Designing a minibinder against a Hyphomicrobiales cytochrome c

The target is cytochrome c from Hyphomicrobiales.

Target sequence: MRAGLVAISILFGSFLMTSTHAAPNSSVRRGQQMAKANCAICHSIDKRSESTDKEAPPFRELKNRYPLDSLEEAFAEGLSTSHPRMPIFKIENPQGISDFINFLKSL

Starting binder sequence: GKKEAIEMILELAKKDEKIRGAIKYYAIRREEGKEAAEKFKKEFEKKPKEFSEEQLRSFLEELRPKDLAAIAMSN

In silico complex, binder last:
């Protein structure tokens, strides 16, 4: 009296294990909110729009210019550019860094 | 890591004069300060200077991750 239910549960577990390639939607959403609050006034943070500041690269292009996981050190140290309009951007919370990078990866 | 970031920046530098200038700008900024780097930037905009790949690599190796990221974002 045990055979049918166990087989179905195993198949469901296998499907759940295959979803480990994507960051959780909540992590990506937190990263997006950080980008909206801190970056979107100048940078495009979506897949289509142009940046409002032509010297501010769209975030979707960053993966082609720099290893996204390597941005972890830059955000922890406080990213500072030569551009006078871009403030120092530092993320104090390691989870916040992960969330921001997960958002960048989603673009 | 840093090795991968340097290689990606060097690929950008092959195609983009602004990236080549940015690499030297940040090297000067680190060694001599912001005023010297701004002077270099003005001169470079008037008359771009050439740097070998070996020179550019040497400059990048001395920079911090925050500076490498800023260079990559320089357009």

All structures and binding outcomes described here come from computer models, and none has been measured.

The first variant is A72W. Binder A72, in helix 5, rests against target R65 and Y66 and hydrogen bonds to R65 through its backbone. The variant is predicted to bind far worse than the starting design. The model finds no reliable placement for the binder, which suggests that a large indole ring cannot fit where the helix runs so close to the target.

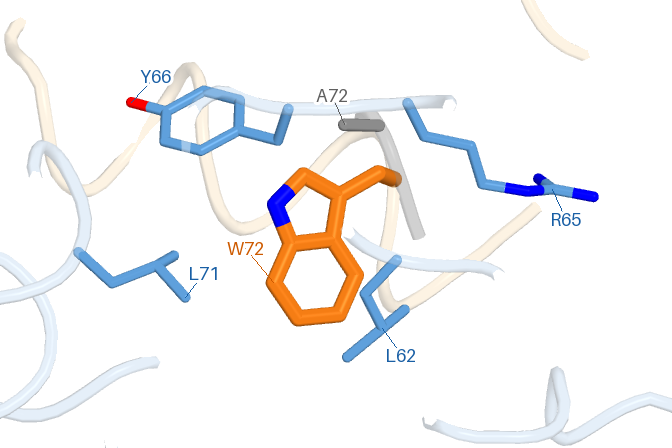
A72W beside target R65 and Y66, with the old side chain in gray, the new one in orange and target residues in blue. The close-ups each come from a single predicted structure, whose polar contacts are dashed; the discussion ignores those that don't recur across predictions.

A72G+S74G removes the same methyl group along with the side chain of binder S74, a loop residue that only grazes target R65. The modelled interface deteriorates. Binder G72 keeps the backbone bond but no longer packs against target R65 or Y66, and binder K66 loses its backbone bond to target E77. Lost packing and the added flexibility of glycine may both contribute.

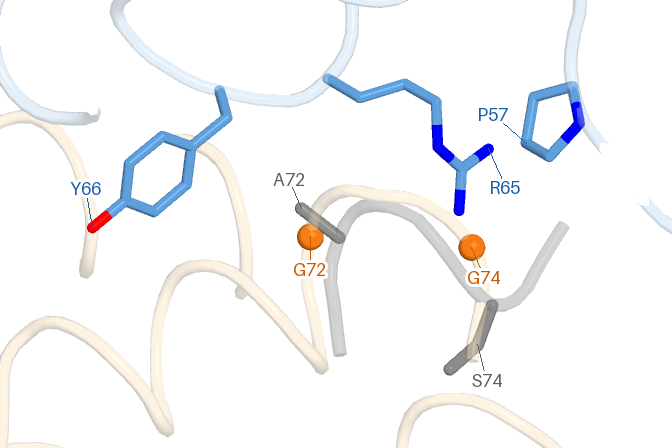
A72G+S74G near target P57, R65 and Y66.

M8W+L12W enlarges two residues in binder helix 1, where M8 lies across target N64 through P67 and L12 meets target R65. This variant is predicted to bind worse. The tryptophans reach the same partners and some contacts form elsewhere, but binder A69 leaves target Y66, and binder K66 and A72 lose their backbone bonds. The extra bulk probably disturbs the seating of helix 5.

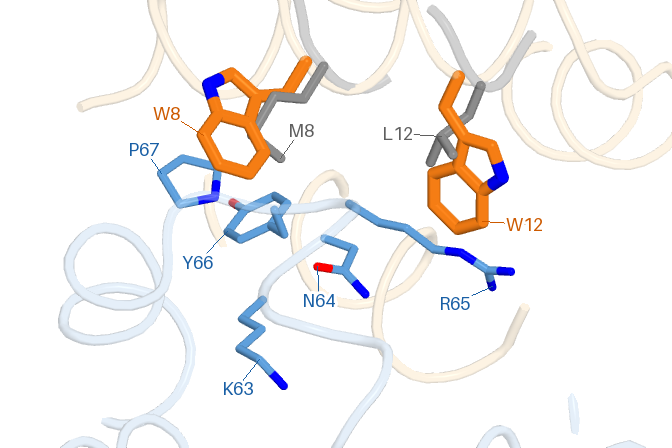
M8W+L12W with target K63 through P67.

A5Y+I9Y also alters helix 1. Binder A5 sits against target Y66 and P67, while binder I9 just brushes Y66. Predicted binding falls sharply, and no dependable bound arrangement emerges. Crowding at the close-fitting A5 is plausible, although the effects of the two rings cannot be separated.

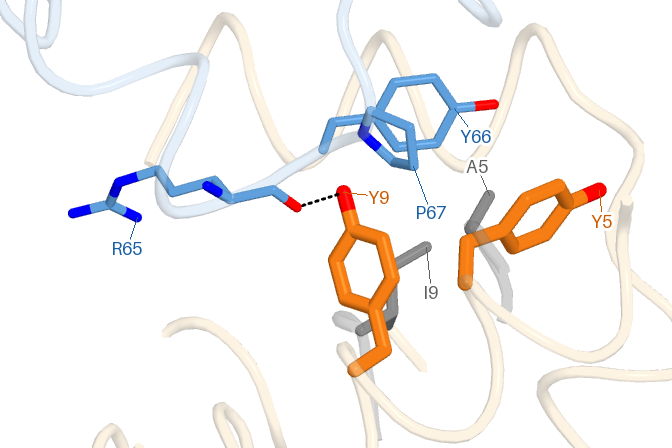
A5Y+I9Y beside target R65, Y66 and P67.

In K2R+Y26F, binder K2 has no lasting contact with the target, while Y26, in helix 2, packs against target T81 and hydrogen bonds to the backbone of S82. The modelled interface improves, making this the best design so far, and both edits carry forward. Binder F26 packs against target T81 and S82, and binder R29 gains a bond to the backbone of target S80. The ring may settle better without a hydroxyl to accommodate. R2 makes no lasting contact either, so Y26F is the likelier cause, but it is not tested alone.

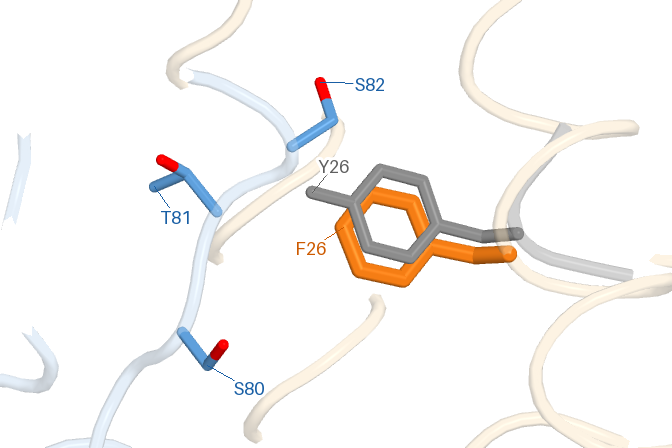
Y26F with target S80, T81 and S82.

M8F+S74F replaces binder M8, which spans target N64 through P67, and binder S74, whose backbone now bonds to target R65. It is predicted to bind much worse than the best design so far. F8 misses target N64, and F74 trades the R65 bond for packing against target H43, L79, T81 and M86. Binder F26 also slips off target S82. The new hydrophobic contacts seem to come at the expense of the existing fit.

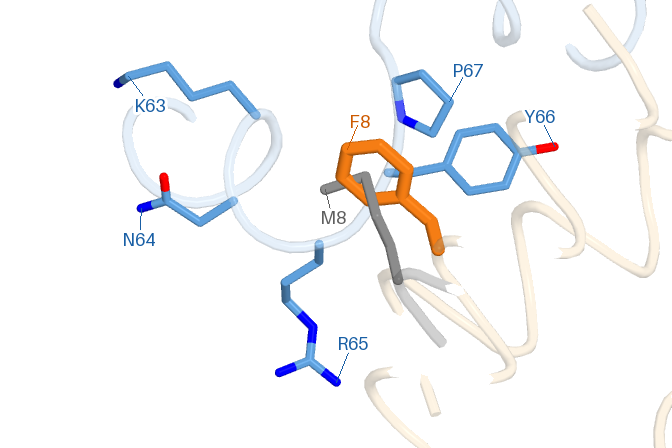
M8F beside target K63 through P67.

R29K changes the helix 2 arginine that bonds to the backbone of target S80. The model predicts better binding, so the edit joins K2R+Y26F in the best design so far. K29 has no persistent target contact, and binder A70 leaves target T81. However, target S80 now packs against binder F26, bonds backbone to backbone with binder K66 and hydrogen bonds to binder D67. Giving up the arginine's bond apparently frees this loop to make a better set of interactions.

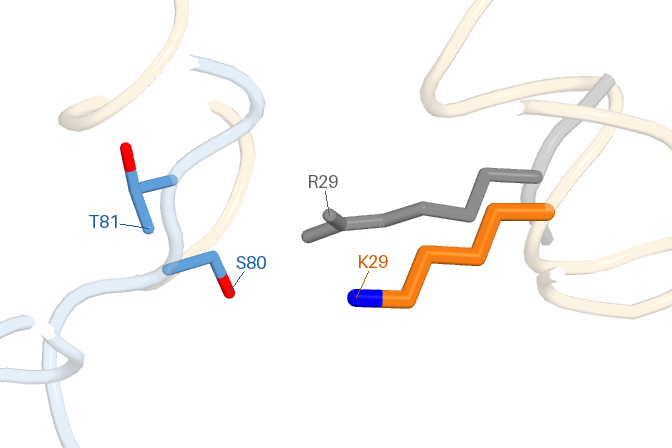
R29K near target S80 and T81.

A72N puts a polar amide in place of the binder alanine that touches target Y66 and bonds through its backbone to R65. The modelled interface deteriorates greatly. N72 packs against target R65 and bonds to its backbone, but loses Y66. Also gone are the salt bridge from binder R64 to target E77 and the backbone bond from binder K66 to target S80. Even this modest enlargement seems to shift the binder.

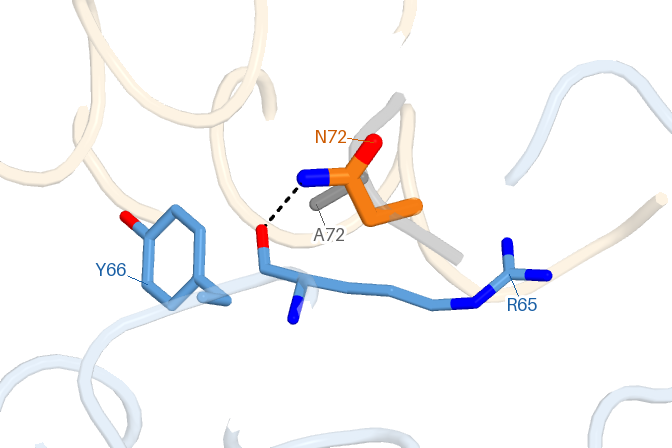
A72N with target R65 and Y66.

P65Y replaces the binder proline in helix 5 that packs against target E73 and E77. The variant is predicted to bind worse. The tyrosine lies along target S70, E73 and A74 and no longer touches E77. Proline's compact ring may suit this spot better, and its rigidity may help set the start of the helix.

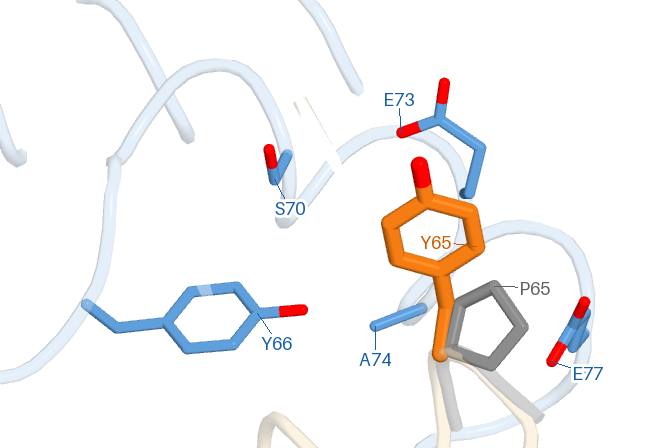
P65Y beside target S70, E73, A74 and E77.

M8I swaps the binder methionine lying across target N64 through P67 for a branched residue of similar size. Predicted binding is far worse. I8 retains only target R65 and P67, while binder F26 loses target S80 and S82 and binder K66 loses its S80 bond. Hydrophobicity alone appears insufficient here: methionine's flexible, unbranched chain probably follows the surface in a way that isoleucine and the aromatic rings do not.

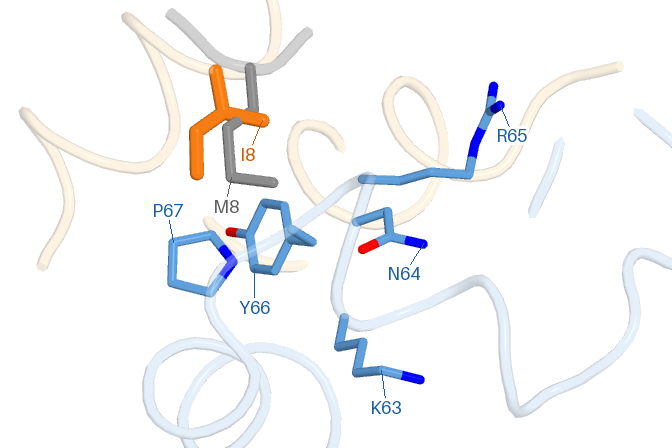
M8I with target K63 through P67.

A5G+K66R removes the binder methyl against target Y66 and P67 and changes the helix 5 lysine, which packs against target E77 and bonds through its backbone to E77 and S80. The modelled interface deteriorates markedly. G5 hardly reaches its partners. Binder R66 adds contacts with target A74 and the E77 backbone, yet binder residues 26, 66 and 67 all let go of target S80. Weaker packing in helix 1, displacement of that loop, or both could be responsible.

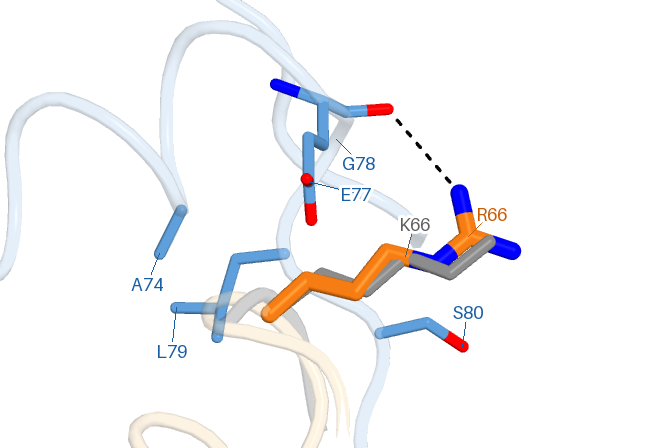
K66R near target A74, E77 and S80.

K66S shortens the same binder lysine, which contacts target E77 and S80. This variant is predicted to bind worse. Serine keeps the E77 contacts and adds a side-chain hydrogen bond there, but the backbone bond to target S80 and the salt bridge from binder R64 to E77 disappear. Since arginine also lacks the S80 bond, lysine may be better at holding the local backbone in position.

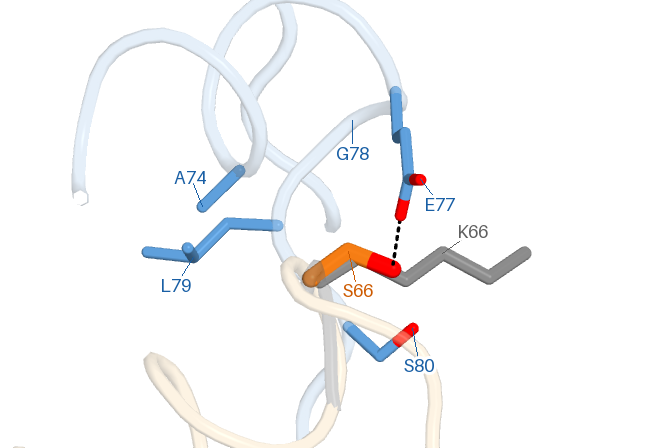
K66S near target E77, G78 and S80.

K41R+A70V alters binder K41, which bonds from helix 3 to the backbone of target S82, and binder A70, which touches target S80 from helix 5. The modelled interface deteriorates. R41 only skims target S82 and P84. V70 adds packing against target L79, but binder M73 loses target L71. Either the missing hydrogen bond or crowding by valine could explain the result.

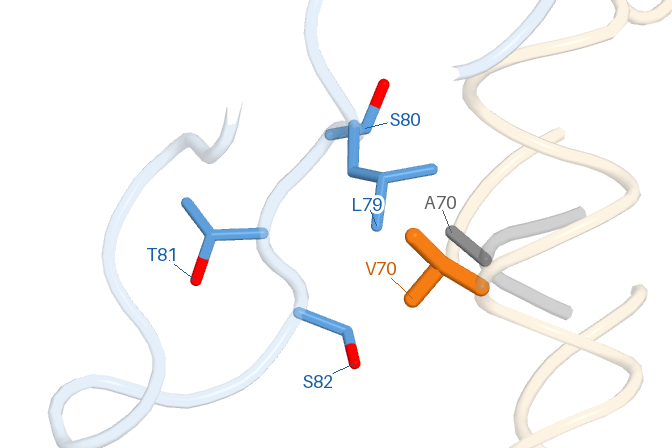
A70V with target L79 through S82.

A72E brings a negative charge to the binder alanine that adjoins target R65 and Y66. The variant is predicted to bind far worse, with no trustworthy model of the complex. Although glutamate can pair with arginine, it probably lacks the room to do so here. Tryptophan, asparagine and glutamate differ widely in chemistry, so their shared result points to size.

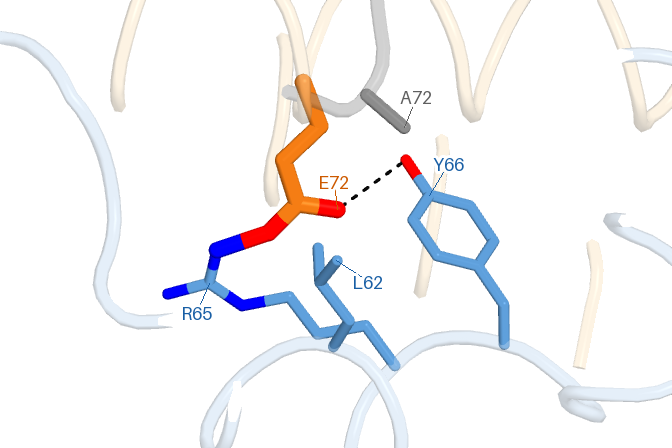
A72E beside target L62, R65 and Y66.

E4W+F26L changes binder E4, which touches target P67 from helix 1, and binder F26, which covers target S80 through S82. The model predicts worse binding. W4 still meets just P67, and L26 keeps only S82. Binder M73 exchanges target L71 for F59 and F75, and binder K41 loses its bond to target S82. Leucine may cover the loop less well than a flat ring, though the tryptophan could share the blame.

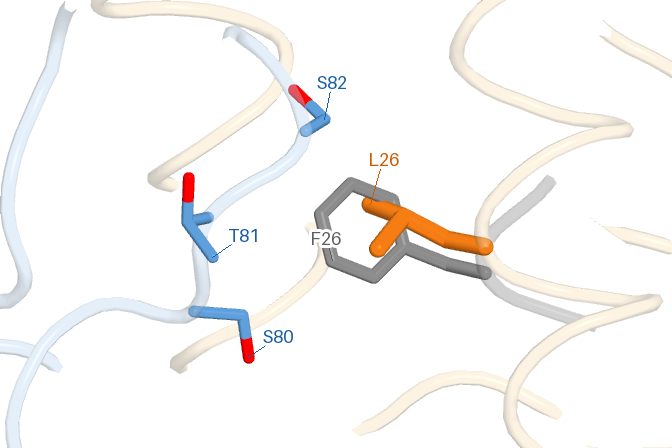
F26L with target S80, T81 and S82.

E4Q+F26K replaces the same binder residues, E4 against target P67 and F26 against target S80 through S82, with an amide and a positive charge. The modelled interface deteriorates severely. Q4 keeps its contact, while K26 bonds to the S80 backbone but gives up the ring's packing. Binder Y25 and K41 lose target S82, and the salt bridge to target E77 breaks. The lysine is the likelier culprit, since a hydrogen bond may be a poor substitute for covering the loop.

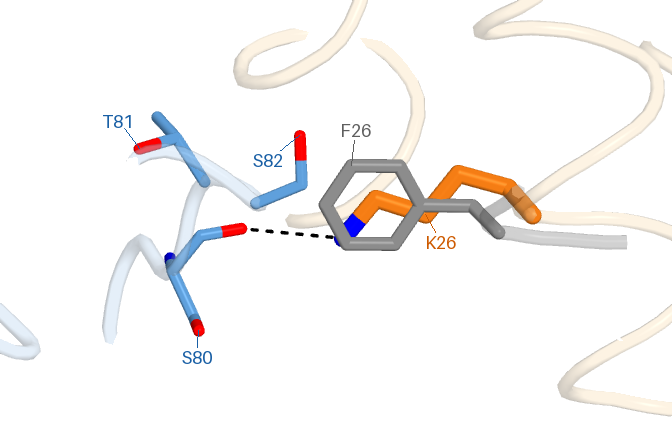
F26K with target S80, T81 and S82.

L12K+S74D charges two binder neighbours of target R65: L12, which packs against it, and S74, which bonds to it through the backbone. This variant is predicted to bind much worse. K12 places a positive charge close to the arginine, and D74 bonds to target S82 instead of R65. Binder F26 loses target S80 and S82, and the salt bridge to target E77 is gone. Charge repulsion and a repositioned binder tail are both plausible causes.

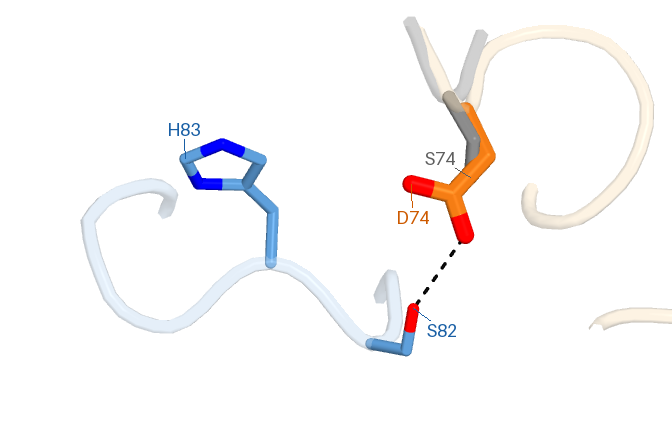
S74D near target S82 and H83.

The best design overall is K2R+Y26F+R29K, which is predicted to bind far better than the starting design.

Final binder sequence: GRKEAIEMILELAKKDEKIRGAIKYFAIKREEGKEAAEKFKKEFEKKPKEFSEEQLRSFLEELRPKDLAAIAMSN

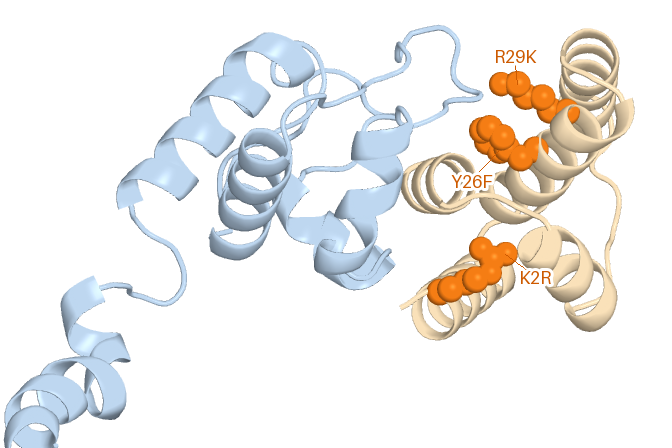
The final complex, with the target in pale blue, the binder in pale orange and the side chains changed from the start as orange spheres.

Around target N64 through P67, the predictions favor a close fit: flexible methionine at binder position 8, uncharged leucine at 12, and alanines at 5, 69 and 72. Position 72 has the clearest evidence, as every larger residue tried is predicted to bind far worse. In the final model, the backbones of binder A72 and S74 bond to target R65, binder L68 packs against target Y66, and binder M73 provides hydrophobic contact with target L62, L71 and L79.

Along target E77 through S82, the predictions favor phenylalanine at binder position 26, proline at 65, lysine at 66, and lysine over arginine at 29, apparently leaving target S80 available to binder K66 and D67. The salt bridge from binder R64 to target E77 and the bond from binder K41 to target S82 complete this side. Preferences at 5, 12, 26, 41, 70 and 74 rest on paired edits and are less certain.

The predictions weigh against added bulk or glycine at the close-fitting alanines, rings or branching at position 8, and positive charge beside target R65. They also argue against pursuing an extra local contact if it loosens the binder's hold on target E77 and the S80 through S82 loop.